# Nanobody substitutions against a GYD domain-containing protein

The target is a GYD domain-containing protein from Alphaproteobacteria: MSTYWITFRIHDSGNSQERRDDLYAAINDISTMWWVEPTSFIVFESSESADTIAAKAKAAIRPSVDIVLLGMTEFKTARLIGAAVDHDIDQLIPFLKRV

The starting nanobody, numbered sequentially like the target, is: QVQLQESGGGLVQAGGSLRLSCAASEHNDSIKVLGWFRQAPGKEREFVAAISLKRDSTYYADSVKGRFTISRDNAKRTQYLQMSSLKPEDTAVYYCAAGRISFFVGEARYYKYWGQGTQVTVSS

This is the structural model for those sequences.
């Protein structure tokens, strides 16, 4: 079980809303806990590998025009600024400091 | 393909209780969230409660926290909304809903399947 983050930009053309929804559904399907308060950004917990998650994200979007970046929380450094109210972020990133 | 049917609505006095039920016509593995919304005359549809199917996590609008409880019985393909301490402002048509994205449980646009609604009227 690992904590990942994903950010994305879905190009505003064609069926962009459907592609955005499909990406959300794909990540949601393999997530056990998540934090989605920022736009186009998901922190989530999954037992799937980064390669499997990337393949699922790729299948949901149009790679010729859309962008997805996937990473992990490895360096134990995080700061949260502002009015976040969903406390699942504190379980997902236990080393988080609110400033 | 999934059809939702609410039942259990009616007239109740303020302070009373009522249990709404919502049955699904078939199982659908893509459904990840079950929810309840309500709409009073002349107002926009508003979120009431949701349950995420993966962890059975529950979510409530502030106006109903502590008074309403959402639950489900997967074997019966049925979700429930137990309403207690009802107030006249709870008067509305209540809709059950289901969707494949549980990231945004309070946003109606992420629910693909909707029931036809059941009237709840709370008298003074």
């Amino acid at each position: 079980m690992s904590t990942y983050w994903i950010t994305f930009r879905i190009h505003d053309s064609g069926n962009s809303q459907e592609r955005r929804d499909d990406l959300y559904a794909a990540i949601n399907d393999i997530s056990t806990m998540w934090w989605v308060e920022p736009t186009s950004f998901i922190v989530f917990e999954s037992s799937e590998s980064a390669d499997t998650i990337a393949a699922k994200a790729k299948a949901a979007i149009r790679p010729s025009v859309d962008i997805v970046l996937l990473g992990m929380t490895e360096f134990k450094t995080a700061r949260l600024i502002g009015a976040a109210v969903d406390h699942d972020i504190d379980q997902l990133i236990p080393f988080l400091k609110r400033v | 393909q999934v059809q939702l049917q609410e039942s259990g609505g009616g007239l109740v006095q303020a302070g009373g209780s009522l249990r709404l039920s919502c049955a699904a016509s078939e199982h659908n593995d893509s459904i990840k969230v079950l929810g309840w919304f309500r709409q009073a005359p002349g107002k926009e549809r508003e979120f009431v409660a949701a349950i995420s199917l993966k962890r059975d996590s529950t979510y409530y609008a502030d106006s109903v926290k502590g008074r309403f409880t959402i639950s489900r019985d997967n074997a019966k393909r049925t979700q429930y909304l137990q309403m207690s301490s009802l107030k006249p402002e709870d008067t509305a048509v209540y809709y059950c809903a289901a969707g494949r994205i549980s990231f945004f449980v309070g946003e109606a646009r992420y629910y693909k399947y909707w029931g036809q609604g059941t009237q709840v009227t709370v008298s003074s």

All structures and binding effects here are computed predictions that only experiments could confirm.

## CDR2 and CDR3 around the target's N28 and Y24

Step 1. What do K54→V in the binder's CDR2 and S102→P in its CDR3 do?

Result: Computed binding goes down sharply, so the starting design remains the incumbent, the best so far. Originally, K54 hydrogen-bonds to the backbone of target D29, while S102 bonds to target N28 through both backbone and side chain. Valine has no polar tip, and proline lacks both a hydroxyl and a backbone NH. Either loss could explain why the variant has no reliable pose.

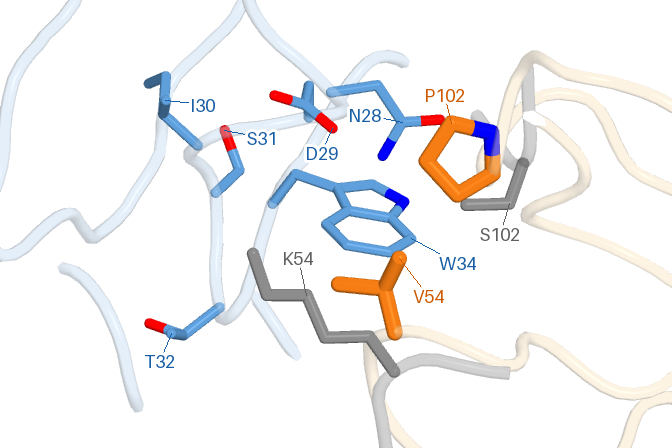
K54→V and S102→P overlaid on the earlier pose near target N28 and D29, with old side chains gray, new ones orange and target residues blue. Only one of the repeated predictions is pictured each time, with dashes for its possible hydrogen bonds; the discussion ignores those that don't recur across predictions.

Step 2. How does the binder respond to F104→V and R109→A in CDR3?

Result: It is a far poorer predicted binder. In the incumbent, F104 rests against target Y24 and V36, and R109 forms a salt bridge with target D21. Shortening both probably sacrifices hydrophobic cover and charge pairing, though the variant's placement is too uncertain to show this.

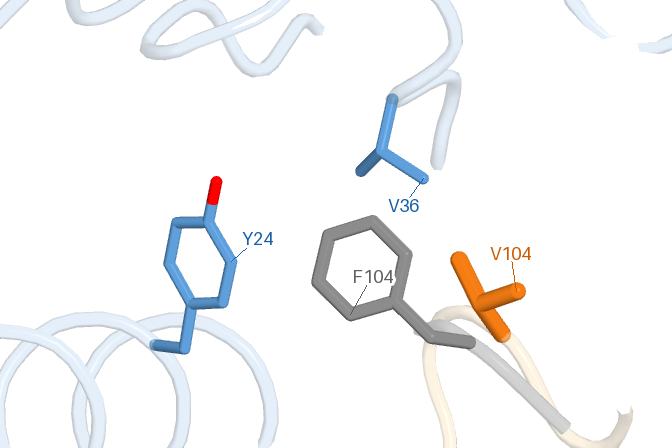
F104→V beside target Y24 and V36.

Step 3. What happens with binder substitutions I101→T and F103→Y?

Result: The modelled interface deteriorates severely. I101 lies against target D21, Y24 and A25, while F103 sits among target Y24, I27, N28, W34, V36 and I42. Each substitution brings a hydroxyl to a largely nonpolar contact, where shedding water may be costly. No dependable pose emerges.

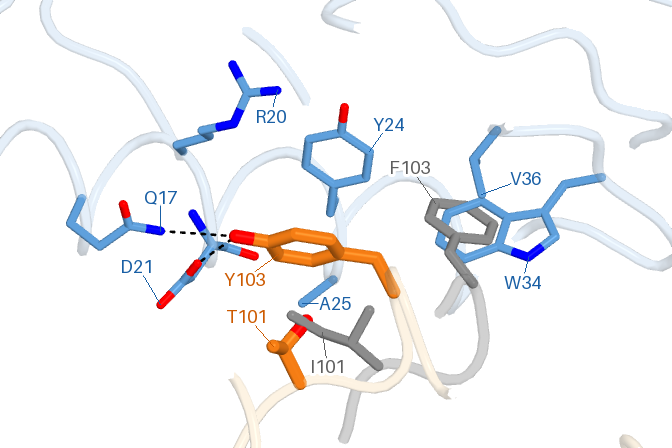
I101→T and F103→Y near target D21, Y24, A25, W34 and V36.

Step 4. What follows from S52→Q in CDR2 and F104→W in CDR3?

Result: Computed binding goes up, and this variant becomes the incumbent. S52 only grazes target W34, whereas the longer glutamine lies against it. W104 keeps the contacts with target Y24 and V36 using a broader ring system, and binder Y110 now meets Y24 too. Fuller coverage of these hydrophobic side chains is a plausible cause, but the credit cannot be divided between the substitutions.

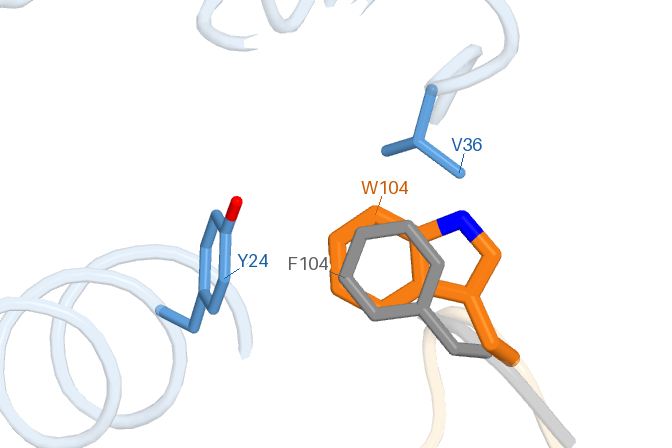
F104→W beside target Y24 and V36.

## CDR3 against the target's helix and strands

Step 5. With Q52 and W104 carried forward, what do R100→L and F103→M do?

Result: Predicted binding falls steeply. Binder R100 pairs with target D22 and touches A25, and leucine cannot supply its charge. Methionine remains hydrophobic but replaces the flat ring of F103 with a flexible chain. Both changes may contribute, as the model cannot settle on a placement.

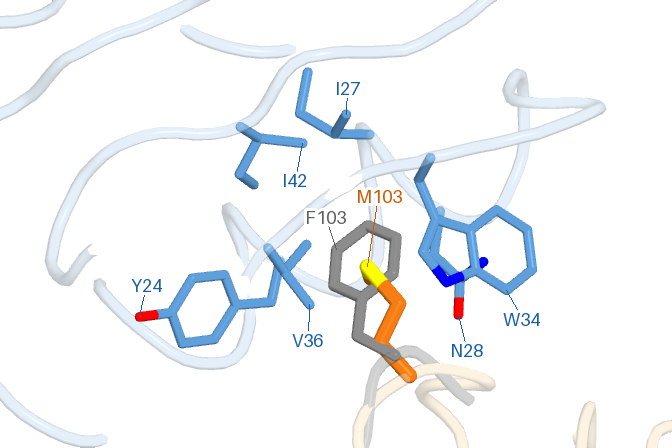
F103→M overlaid on the earlier pose among target Y24, I27, N28, W34, V36 and I42.

Step 6. How does the binder fare with S102→G and a return of W104→F?

Result: It is a poorer predicted binder, and the incumbent stands. Glycine keeps the backbone hydrogen bond to target N28 but loses the side-chain one. F104 still touches target Y24 and V36, and binder R109 gains a hydrogen bond to target Q17. That gain apparently fails to offset the missing hydroxyl, the smaller ring, or both.

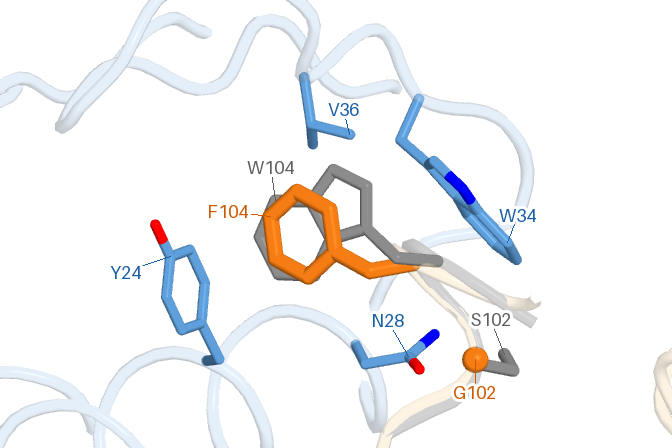
S102→G and W104→F near target Y24, N28, W34 and V36.

Step 7. What is the effect of K54→R and F103→V in the binder?

Result: Computed binding goes down a long way. In this incumbent, K54 hydrogen-bonds to the backbone of target S31, which arginine could in principle also do. Valine is much shorter than F103 and would probably leave the hollow by target I27 and I42 underfilled. That makes it the likelier culprit, though no trustworthy pose confirms this.

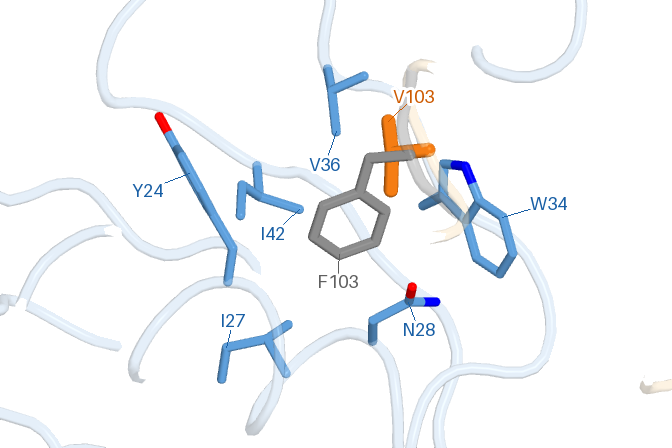
F103→V overlaid on the earlier pose among target Y24, I27, N28, W34, V36 and I42.

Step 8. What about S102→V with F103→W in CDR3?

Result: The modelled interface deteriorates greatly, leaving no convincing pose. Valine cannot replace the serine's side-chain bond to target N28. Tryptophan preserves aromatic character at 103, but may be too bulky for a site enclosed by the target's helix and strands.

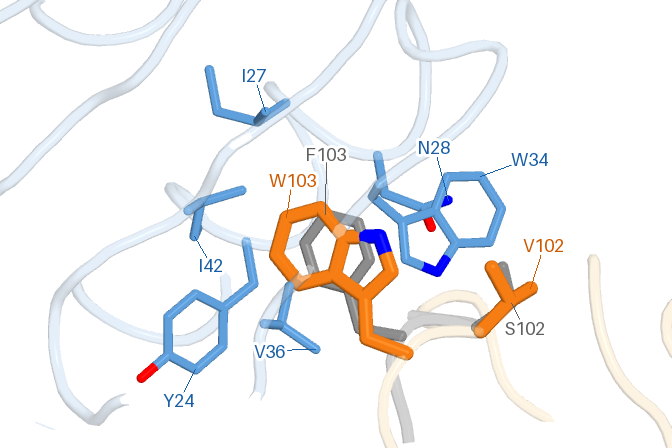
S102→V and F103→W near target Y24, N28, W34 and I42.

## Polar contacts in CDR2 and CDR3

Step 9. How do K54→V and S102→P behave now that the binder carries Q52 and W104?

Result: The pair again gives a far poorer predicted binder. It removes the groups that hydrogen-bond to target N28 and the S31 backbone, and proline may also distort CDR3. The variant cannot be placed reliably, so the changes from step 4 evidently do not compensate.

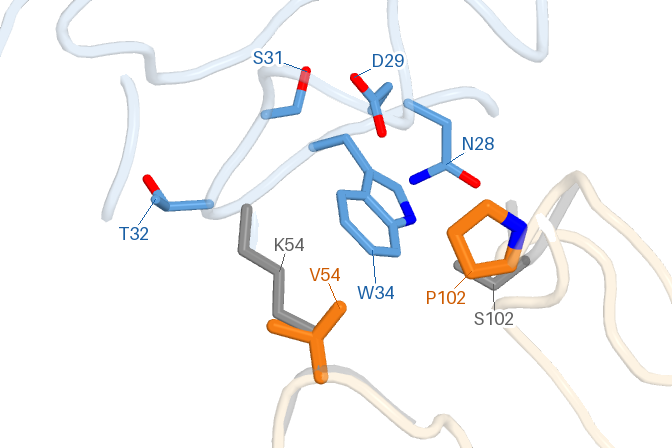
K54→V and S102→P overlaid on the earlier pose near target N28, S31 and W34.

Step 10. What comes of binder substitutions R55→G and S102→E?

Result: Computed binding drops heavily. R55 in CDR2 donates a hydrogen bond to the backbone of target T32, and glycine has no side chain to do so. Glutamate replaces the compact serine at target N28 with a longer, negative group near target D29. Crowding or repulsion is plausible, but the pose is unresolved.

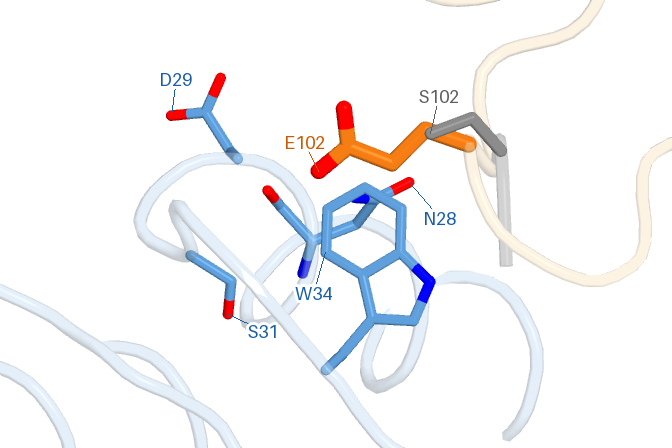
S102→E overlaid on the earlier pose near target N28, D29, S31 and W34.

## CDR3 along the target's helix

Step 11. What do I101→V and Y110→R do in CDR3?

Result: The modelled interface deteriorates badly. Both original residues touch target Y24, and I101 also meets D21 and A25. Valine trims away a carbon, while arginine exchanges an aromatic ring for a charged chain. Together they may uncover Y24, although the uncertain pose leaves the cause open.

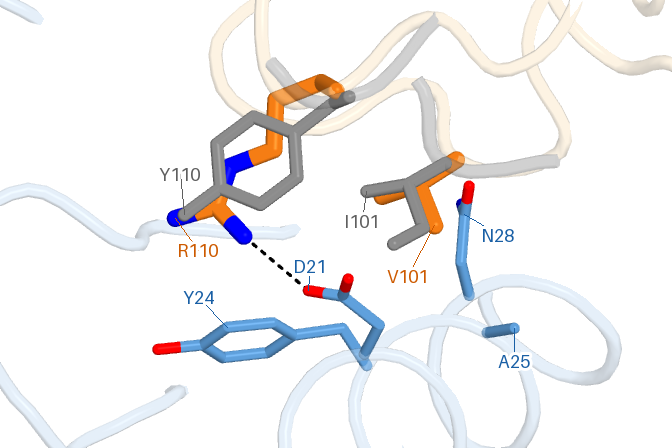
I101→V and Y110→R near target D21, Y24, A25 and N28.

Step 12. How does the binder take R55→D and R100→K?

Result: Predicted binding declines sharply, with no credible placement. Aspartate cannot donate R55's hydrogen bond to the target T32 backbone, and it adds negative charge facing an acidic surface. Lysine keeps the charge that pairs with target D22 but has less reach than arginine. Its own effect cannot be separated from the charge reversal.

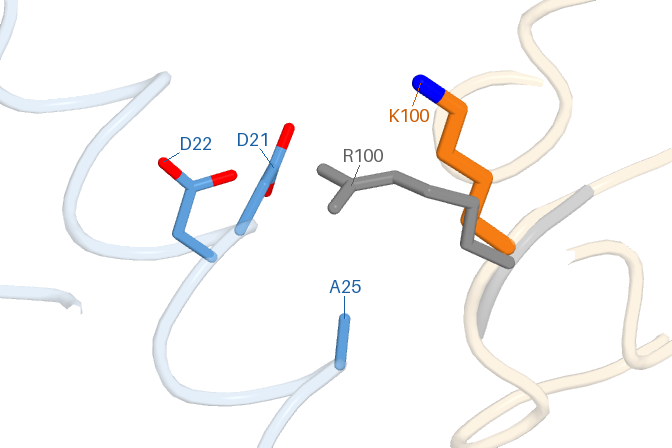
R100→K overlaid on the earlier pose near target D21, D22 and A25.

Step 13. What happens when the binder receives R100→Y and F103→W?

Result: This is a much poorer predicted binder. Tyrosine might cover target A25 but cannot form R100's salt bridge with D22. Tryptophan may again crowd the space that F103 fills beside target W34. The model offers no firm pose to distinguish these explanations.

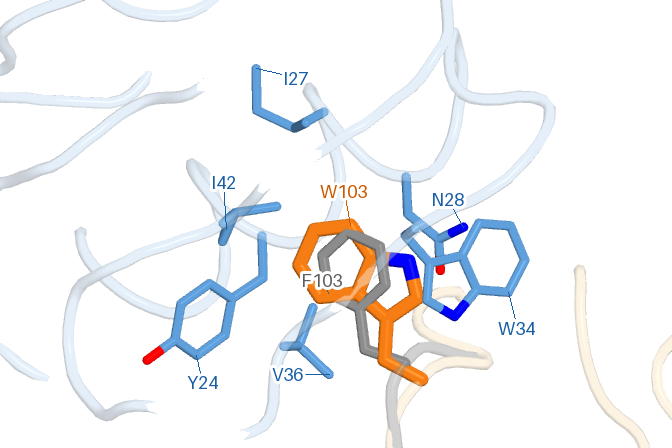
F103→W among target Y24, I27, N28, W34, V36 and I42.

Step 14. What is the outcome of I101→E with F103→V?

Result: Computed binding goes down markedly. Binder I101 lies against target D21, so glutamate there would bring like charges together while giving up nonpolar contact with Y24 and A25. Valine also removes the ring at 103. These are inferences from the incumbent, since the variant's position is undetermined.

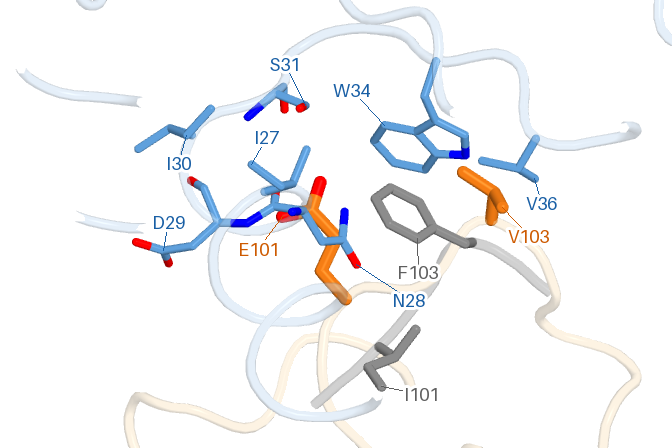
I101→E and F103→V overlaid on the earlier pose near target I27, N28, W34 and V36.

## The binder beside the target's N28 and W34

Step 15. What do the aromatic substitutions K54→W and S102→Y do to the binder?

Result: The modelled interface deteriorates drastically. Large rings replace the lysine bonded to the target S31 backbone and the serine bonded to N28. Both can donate hydrogen bonds, but probably not from the same places, and no well-defined pose is found.

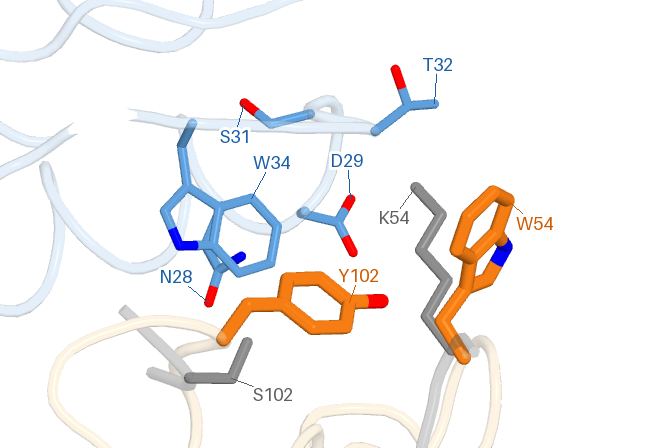
K54→W and S102→Y overlaid on the earlier pose near target N28, S31 and W34.

Step 16. How do S102→E and F103→M work together in CDR3?

Result: They make a far poorer predicted binder, with no assured placement. The pair alters both the hydrogen bonding to target N28 and the neighbouring ring against Y24 and W34. Each substitution has already appeared in a steep decline, but never alone, so either could be responsible.

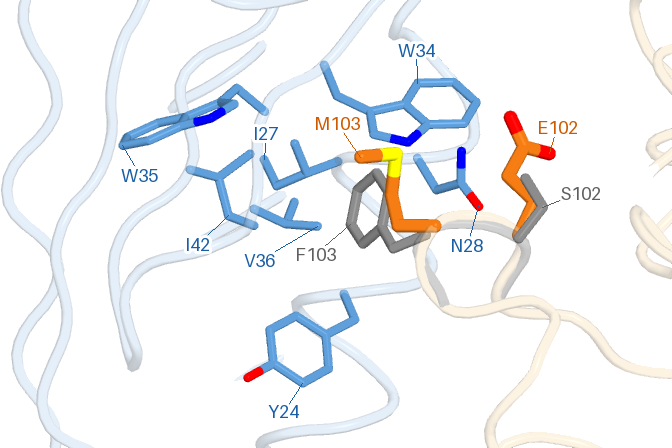
S102→E and F103→M overlaid on the earlier pose near target Y24, N28, W34 and I42.

Step 17. What results from S102→P alongside F103→W?

Result: Computed binding goes down steeply. Proline would disrupt the binder's hydrogen bonding to target N28 and stiffen CDR3, just where the loop must fit a larger ring between target Y24 and W34. That reading is tentative because the pose is unreliable.

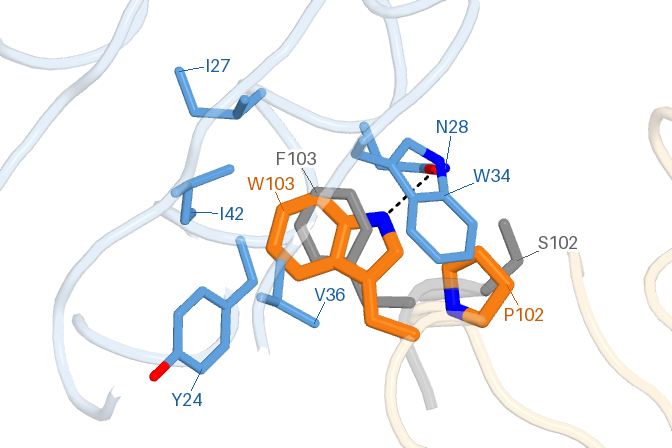
S102→P and F103→W near target Y24, N28, W34 and I42.

Step 18. What do K32→N in the binder's CDR1 and R55→K in its CDR2 do?

Result: The modelled interface improves greatly, and the variant becomes the incumbent. K32's contact and salt bridge with target D29 give way to an N32 hydrogen bond with D29 and contact with N28. K55 trades arginine's bond to the target T32 backbone for contact with W34 and a salt bridge to D88. Meanwhile, binder K54 leaves the target S31 backbone to rest against D29, and binder Y110 loses touch with Y24.

Lysine seems well suited to position 55, since its carbon chain can lie on a ring while its charged tip reaches an aspartate. The gain nevertheless belongs to the pair, as neither substitution is tested alone.

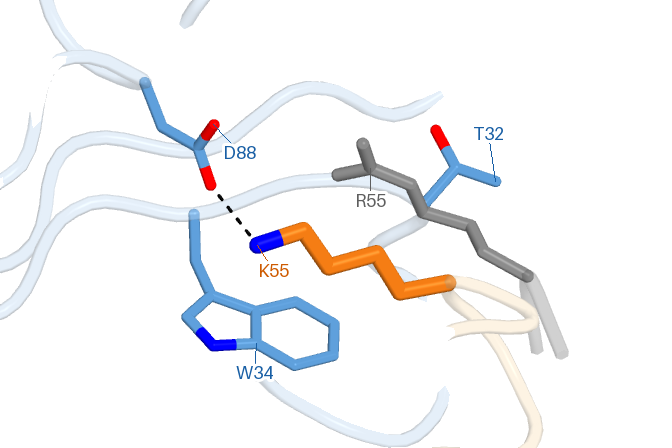
R55→K near target T32, W34 and D88, with the old binder overlaid on the new pose.

## What this target wants from a binder

The best design carries K32→N, S52→Q, R55→K and F104→W. It is a far better predicted binder than the start, and its interface is modelled with confidence.

Its sequence is: QVQLQESGGGLVQAGGSLRLSCAASEHNDSINVLGWFRQAPGKEREFVAAIQLKKDSTYYADSVKGRFTISRDNAKRTQYLQMSSLKPEDTAVYYCAAGRISFWVGEARYYKYWGQGTQVTVSS

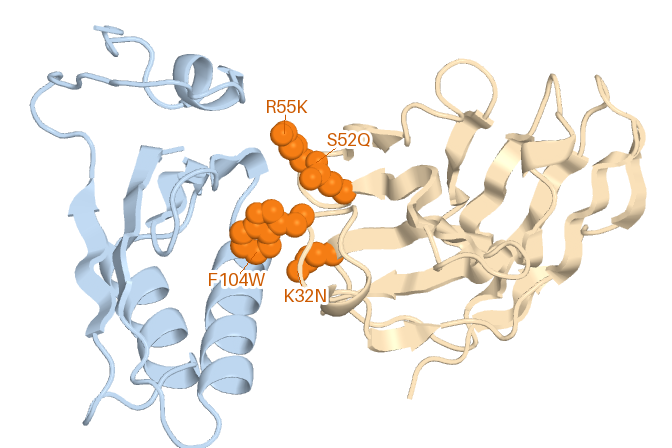
The final complex, with the target pale blue, the binder pale orange and side chains that differ from the start shown as orange spheres.

The predictions favor a hydrophobic CDR3 core. Binder F103 fills the site formed by target Y24, I27, N28, W34, V36 and I42, flanked by I101 on the helix and a large aromatic, W104, over Y24 and V36. Between them, the small, polar S102 hydrogen-bonds to target N28.

Around that core, the predictions favor positive side chains facing the target's aspartates: R100 at D22, R109 at D21 and K55 at D88. Binder Q52 and K55 have the length to cover target W34, while N32 and K54 meet D29. Not every salt bridge appears essential, since the best design gives up the one from K32.

The predictions argue against resizing F103 or adding a hydroxyl to it, replacing S102, shrinking I101, removing the arginine charges in CDR3, or introducing acidic residues at 55, 101 or 102. Every substitution is tested with a partner, so these preferences are firmest where a pattern recurs, at binder positions 102 and 103.